Edits to an antibody Fv modelled against a DUF6504 protein

The target is a DUF6504 domain-containing protein from Alicyclobacillus, possibly a single domain of it.

Target sequence: MTRLVHRPIIVTETMPDTGAPAVFIDRGHKHVVKTVLDRWIESGKWWEGERYRTVYRVMTDTLAIYELELQGGKWTLYRVYD

Starting Fv: VH: QVQLVQSGAEVKKPGASVKVSCKASGYTFTSFAISWVRQAPGQGLEWMGVIGSGGTTEYAQKLQGRVTMTTDTSTSTAYMELRSLRSDDTAVYYCARFSLKSMDVWGQGTTVTVSS VL: DIQMTQSPSSLSASVGDRVTITCRASEDVGISVSWYQQKPGKAPKLLIYAADKLQTGVPSRFSGSGSGTDFTLTISSLQPEDFATYYCQQDYRGVTFGQGTKLEIK

Predicted starting complex, target first:
């Protein structure tokens, strides 16, 4: 089961070779990424000036799965897998 | 040779604002967050907040509404501005790189004195 | 807010002594605890992160242990350069420092 969240997060560390999130804070809680499961690019609403989004599906050290989205330099928690 | 170098000491009157800079070198600035910590004379460490690689912030509840943290990625510099200063804001202000390894690199500190 | 309570607040010890400083979190913080050393007029220096992991360049006489709510920093054989103030810190939710432990020469 998944939930769309669309919540800003604080990425405190990225992986140097890929730029993928390594550590992020969501609602004050620190999450450590263990595995990047997938990465893809989604088109934005280009007619409104929206930039493309890079989406990372990650698994944390607690085995939780999240989709983290980067758009225009800003990170959001896009989807939670629960 | 990871290094954080902070701006010089400040003396302010109550009600003023102060903006402290923290210039990073020796690492990829956008890959790590910057945290700010202060220490009043003779007191312990107090966390102020953090700014992430995308510019998203979280502030300590006590300071919410009075503090603003920003970065300039073109100069690898973080900034902390504290407004409506009071005498109990007199402290040494530190920036620190915030990573998986907690706060692993610290600036030298900036003394801010608020005289009533 | 998660509170971090250190014990003792101050401690006198001799070179060569084994020193133990404790820190208790007001709620379960897992292993998200670090320890810092601070000498007068200097910035804090990271010693231990993730409860028990030694930071690069820190002497092996320093060690950390604990999980959940109870954490310990141990110095196995105290050296003259170890007289300082020590802080624990959690970063599980927000960031909170303990009040500090001043370690003085006896």
């Amino acid at each position: 089961m998944t939930r769309l969240v669309h919540r800003p997060i604080i990425v405190t560390e990225t992986m140097p070779d890929t730029g993928a999130p390594a550590v992020f804070i969501d609602r004050g809680h620190k999450h450590v990424v263990k595995t990047v499961l997938d990465r893809w690019i989604e088109s934005g609403k280009w007619w409104e000036g929206e930039r493309y989004r890079t989406v990372y599906r990650v698994m944390t050290d607690t085995l939780a799965i999240y989709e983290l989205e980067l758009q225009g330099g800003k990170w959001t928690l896009y989807r939670v897998y629960d | 040779q990871v290094q954080l170098v902070q701006s010089g000491a400040e003396v302010k009157k109550p009600g003023a604002s102060v903006k402290v800079s923290c210039k990073a070198s020796g690492y990829t600035f956008t890959s790590f967050a910057i945290s700010w910590v202060r220490q009043a004379p003779g007191q312990g460490l107090e966390w102020m907040g953090v700014i992430g690689s995308g510019g998203t912030t979280e502030y300590a509840q006590k300071l919410q509404g009075r503090v603003t943290m920003t970065t300039d990625t073109s100069t690898s510099t973080a900034y902390m501005e504290l407004r409506s200063l009071r005498s109990d804001d007199t402290a040494v202000y530190y920036c620190a790189r915030f990573s998986l390894k907690s706060m692993d690199v610290w600036g030298q500190g900036t003394t801010v004195t608020v005289s009533s | 807010d998660i509170q971090m309570t250190q014990s003792p607040s101050s401690l006198s010890a001799s070179v060569g002594d084994r020193v133990t400083i404790t820190c208790r979190a007001s709620e379960d913080v897992g292993i998200s605890v670090s320890w810092y050393q601070q000498k007068p007029g200097k910035a804090p220096k990271l010693l231990i992160y993730a409860a028990d992991k030694l930071q690069t360049g820190v002497p092996s006489r320093f060690s950390g242990s604990g999980s959940g709510t109870d954490f310990t920093l141990t110095i196995s054989s105290l050296q003259p350069e170890d007289f300082a103030t020590y802080y624990c810190q959690q970063d599980y939710r927000g960031v909170t420092f303990g009040q500090g432990t001043k370690l003085e020469i006896k």

The site consists mainly of strand residues, along with nearby loop positions. All structures and changes in binding are computed rather than measured. Binder residues carry HC (heavy chain) or LC (light chain), unprefixed residues belong to the target, and numbering is sequential along each chain.

In the starting design, the first baseline, HC S31, HC A33 and HC S53 form backbone hydrogen bonds with T14, T12 and V11. HC L100 packs against V23 and V32, while CDR-L3 lies along G28, H29 and K30.

In the first trial, with HC G54Y, the predicted association with the target deteriorates sharply. The CDR-H2 glycine donates or accepts a backbone hydrogen bond with K74, whereas the tyrosine variant has no reliable pose. The ring may lack room, or the loop may need a conformation that glycine adopts most easily.

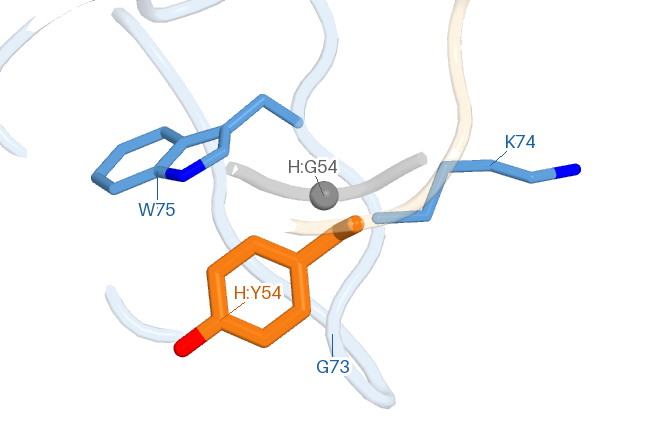
HC G54Y near G73, K74 and W75, with the old side chain gray, the new one orange and target residues blue. Dashes in these pictures mark polar contacts in a single prediction; some don't hold up in repeat predictions, and the text doesn't count them.

The HC E58R variant is predicted to bind less strongly than the baseline. The CDR-H2 glutamate only grazes I10, I25 and G28, and the variant cannot be placed with confidence. Charge reversal or added length could be responsible, but such faint contacts do not settle it.

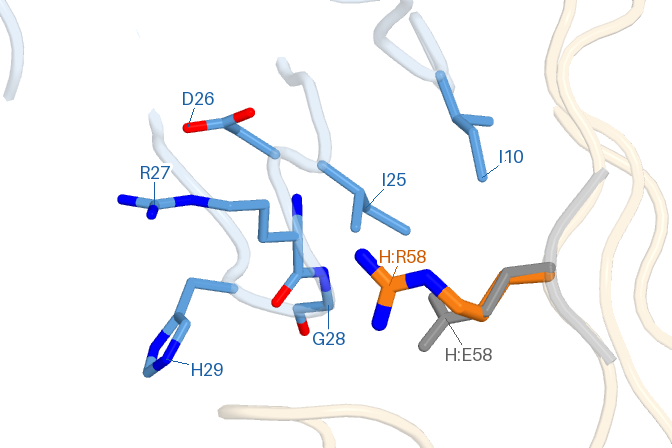
HC E58R laid onto the earlier pose, near I10, I25, R27 and G28.

With HC S31D + HC S53G, predicted binding weakens. HC S31, in CDR-H1, hydrogen-bonds to T14 through both its backbone and a further polar contact, and HC S53, in CDR-H2, pairs with the V11 backbone. The variant's pose is uncertain. Either edit could disturb this strand pairing.

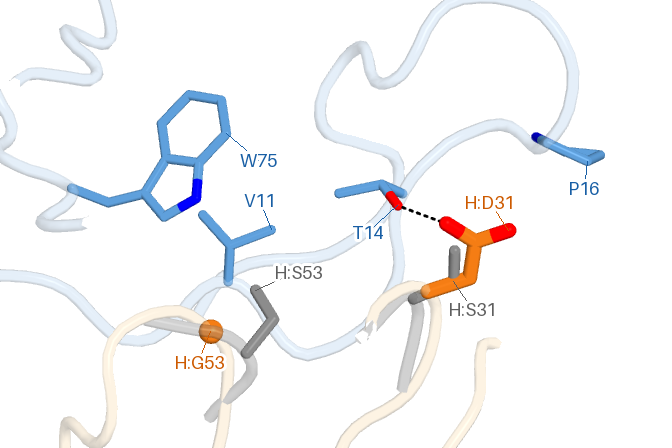
HC S31D + HC S53G near V11, T14, P16 and W75.

Making HC G54M sends predicted binding far down. No dependable pose remains in which to trace the hydrogen bond to K74. Flexible methionine fares as poorly as tyrosine, which suggests that the difficulty lies in adding a side chain here.

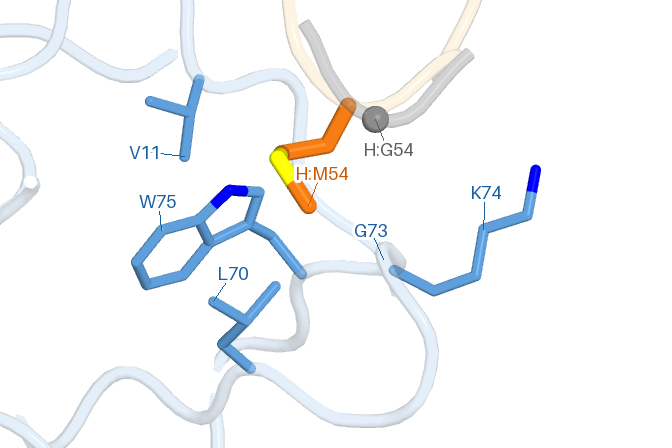
HC G54M laid onto the earlier pose, near V11, G73, K74 and W75.

With HC V50G + HC S53I, the modelled association deteriorates greatly. HC V50, in CDR-H2, lightly touches I10 and I25, HC S53 bonds to the V11 backbone, and the variant has no settled pose. Removing the valine could leave a cavity, but this trial cannot separate the two edits.

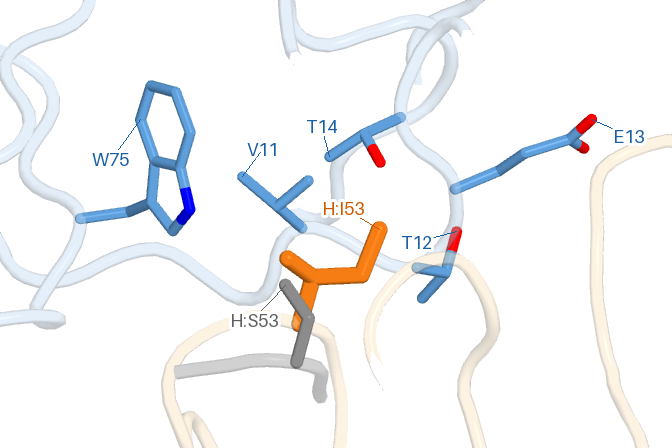
HC S53I laid onto the earlier pose, near V11 to T14 and W75.

The HC T57A + LC R93I variant is predicted to bind more strongly than the baseline, and replaces it. HC A57 brushes I10 as the threonine does, and LC I93, in CDR-L3, keeps the packing on H29 without arginine's charge. Elsewhere, LC S32 gains a hydrogen bond to K30 and HC S53 loses its bond to V11. These mixed changes single out neither edit.

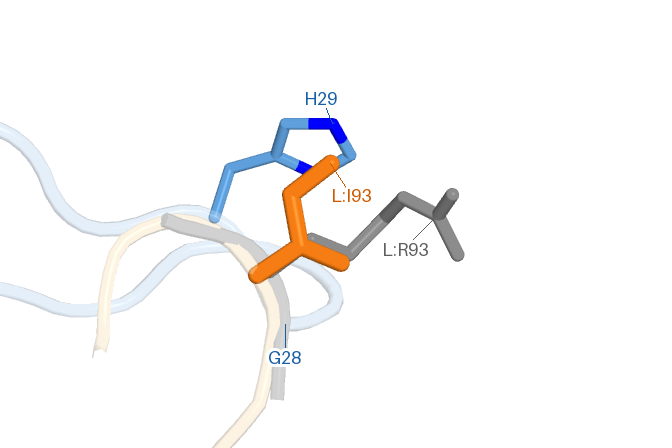
LC R93I beside G28 and H29.

With HC S31Y + HC I51W, predicted binding weakens severely. The serine hydrogen-bonds to T14, while the CDR-H2 isoleucine scarcely reaches I10. The variant gives no trustworthy pose. Either aromatic ring might crowd the interface or distort its own loop.

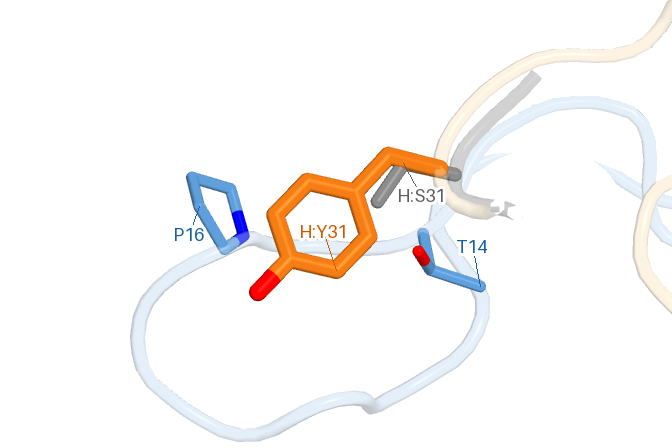
HC S31Y beside T14 and P16.

Making HC T56S + HC L100P lowers predicted binding steeply. HC T56, in CDR-H2, packs on I10. HC L100, in CDR-H3, covers V23 and V32 and forms a backbone hydrogen bond with E13. The new pose is unresolved. Both edits remove nonpolar surface, and proline also lacks a backbone NH, so either could contribute.

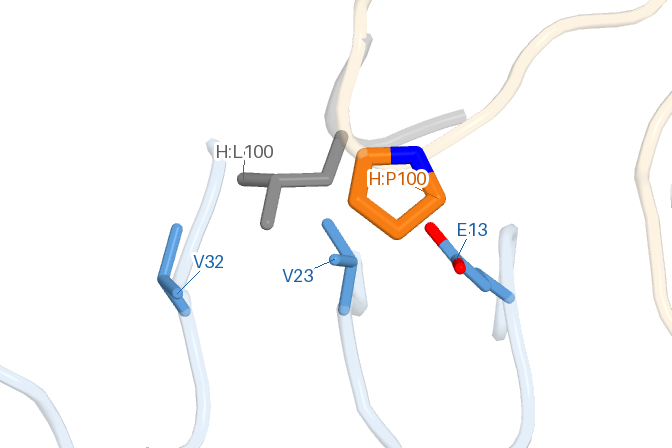
HC L100P laid onto the earlier pose, near E13, V23 and V32.

With HC S53I alone, the predicted association improves, and the edit joins the baseline. The serine has by now no persistent target contact. Isoleucine restores the backbone bond to V11 and packs along V11, T12, E13 and T14, plausibly holding the loop against the strand. The earlier loss with this edit therefore probably reflects HC V50G, although the baseline has also changed.

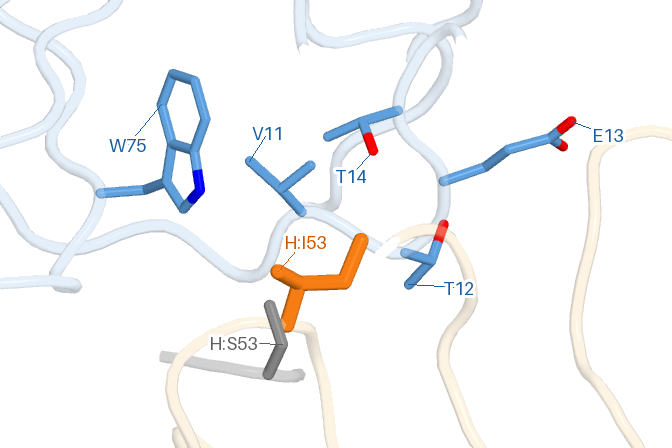
HC S53I beside V11 to T14 and W75.

The HC F32S + LC D91T variant is predicted to bind far less strongly than the baseline. In CDR-H1, phenylalanine packing on E13 gives way to a serine that just reaches T12. In CDR-L3, the aspartate's salt bridge and packing with K30 become a hydrogen bond from threonine. Packing of HC I53 on T14 and LC Y92 on H29 also disappears. Both chains lose contacts, so the cost cannot be apportioned.

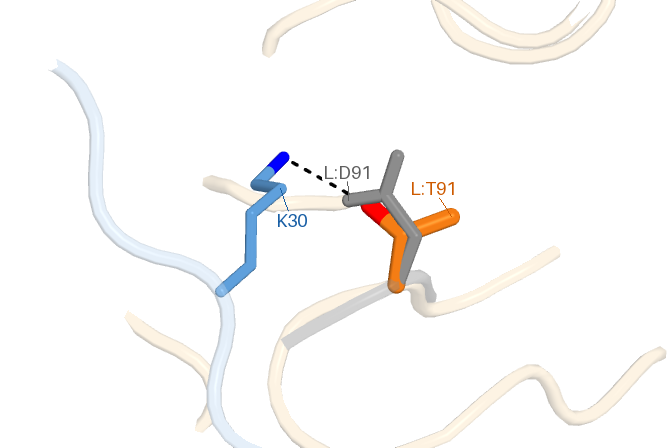
LC D91T beside K30.

With HC E58R on the present baseline, predicted binding weakens greatly. Arginine packs on I10 and G28, which glutamate only skims, so added contact is no assurance of a better design. Both losses with this edit would fit a positive charge being unwelcome near R27, though that remains an inference.

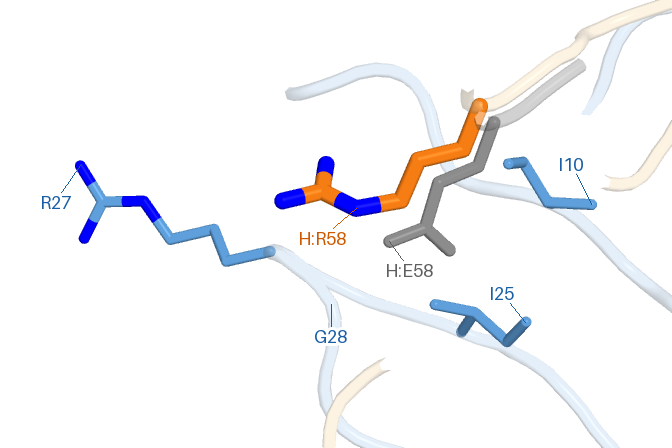
HC E58R near I10, I25, R27 and G28.

Making HC V50L + LC Y92H raises predicted binding, and both edits are carried forward. Leucine packs on I25, where valine only brushes T12 and I25. In CDR-L3, histidine keeps the backbone bond to K30 but gives up tyrosine's packing on H29. Better hydrophobic filling by leucine is plausible, and fits the earlier loss involving glycine, but neither edit is tested alone.

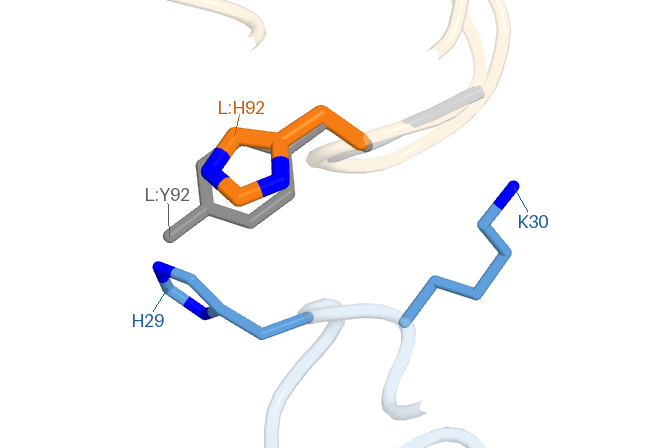
LC Y92H beside H29 and K30.

With HC G52L + HC I53L, the modelled association deteriorates sharply. The CDR-H2 glycine sits in faint contact with I10 and V11, next to the isoleucine that lies along the strand. The variant has no reliable placement. A side chain replacing the glycine could push the loop away, though the paired edit leaves this open.

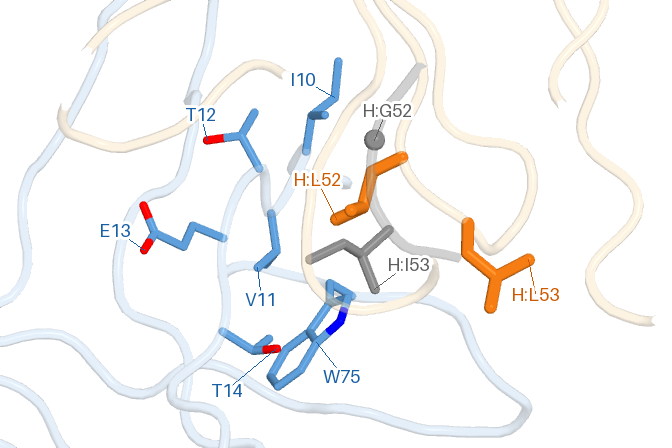
HC G52L + HC I53L laid onto the earlier pose, near I10 to T14 and W75.

The HC G52I + HC G54D variant is predicted to bind much less strongly than the baseline. HC I52 packs on I10 and T12, and HC L100 gains packing on E13. However, HC D54 merely grazes G73 and K74, without glycine's hydrogen bond. HC I53 loses its bond and packing with V11, and HC L50 loses its packing on I25. CDR-H2 appears to shift, and either new side chain could be the cause.

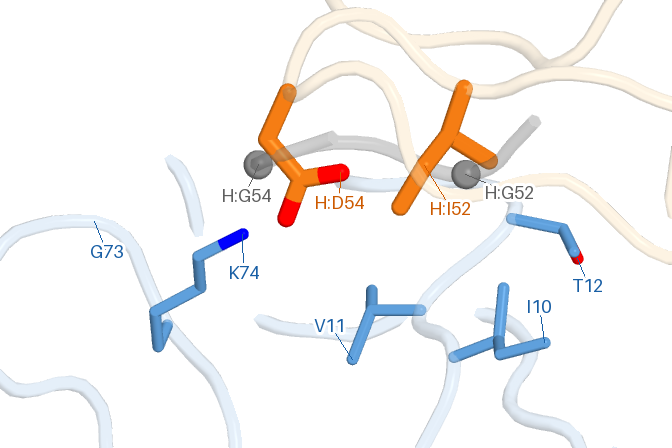
HC G52I + HC G54D near I10, V11, T12, G73 and K74.

With HC S99G, predicted binding improves, and the edit enters the baseline. The CDR-H3 serine lightly touches E13, and glycine lightly touches T12 and E13. Elsewhere, HC L50 gains packing on I10. The local contacts explain little, but a smaller, more flexible residue may let the heavy chain settle closer.

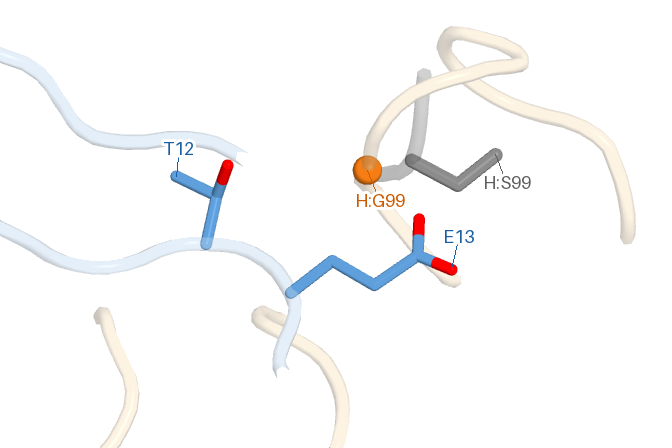
HC S99G beside T12 and E13.

Making LC G94D leaves predicted binding about level, and the baseline keeps glycine. Both residues form the same backbone hydrogen bond from CDR-L3 to G28. A main-chain contact can survive a change of side chain, and the carboxylate finds no evident partner.

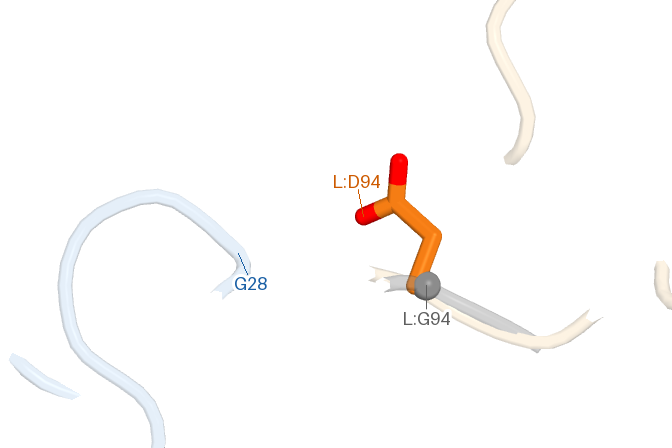
LC G94D beside G28.

With HC I53L alone, the predicted association holds roughly steady, and the baseline keeps isoleucine. Leucine preserves the V11 backbone bond and the packing from V11 to T14, so either branched hydrophobe seems to fit. This points to HC G52L as the likely source of the earlier paired loss, although that baseline lacked HC S99G.

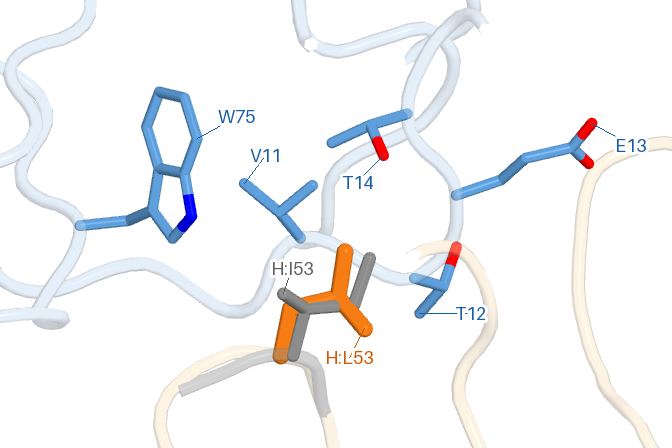
HC I53L beside V11 to T14 and W75.

The best design overall carries HC V50L + HC S53I + HC T57A + HC S99G + LC Y92H + LC R93I. It is predicted to bind far more strongly than the starting design, with a confidently modelled interface.

Final Fv: VH: QVQLVQSGAEVKKPGASVKVSCKASGYTFTSFAISWVRQAPGQGLEWMGLIGIGGTAEYAQKLQGRVTMTTDTSTSTAYMELRSLRSDDTAVYYCARFGLKSMDVWGQGTTVTVSS VL: DIQMTQSPSSLSASVGDRVTITCRASEDVGISVSWYQQKPGKAPKLLIYAADKLQTGVPSRFSGSGSGTDFTLTISSLQPEDFATYYCQQDHIGVTFGQGTKLEIK

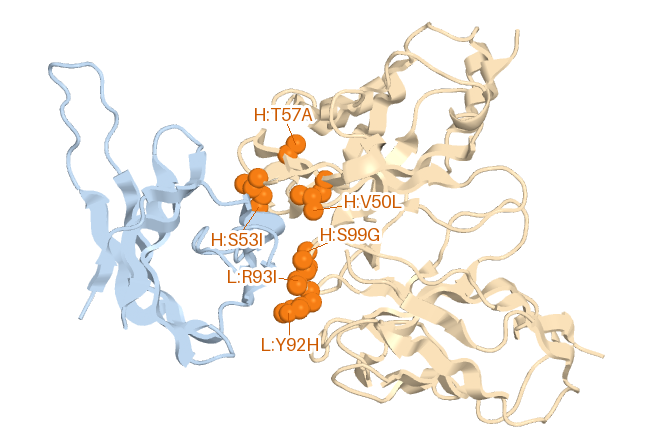
The final complex, with the target pale blue, the binder pale orange and side chains that differ from the start as orange spheres.

The predictions favor a binder that pairs its backbone with V11, T12 and T14 through HC positions 53, 33 and 31, and covers the surrounding surface with nonpolar side chains. The clearest case is isoleucine or leucine at HC 53. HC L50 on I10 and I25, HC T56 on I10, HC F98 on T12, HC F32 on E13 and HC L100 on V23 and V32 complete that cover, though none is tested singly. On the light chain, the favored design holds K30 with the acidic LC D91, the hydroxyl-bearing LC S32 and the backbone of LC H92. LC I93 packs on H29, and LC 94 accepts glycine or aspartate.

The predictions also favor glycine at HC 54, at HC 99 and probably at HC 52. They disfavor arginine at HC 58 and bulky side chains at HC 54. On the weaker evidence of paired edits, they also disfavor shrinking HC 32 or HC 50, replacing HC S31, placing proline at HC 100 and giving up the salt bridge to K30.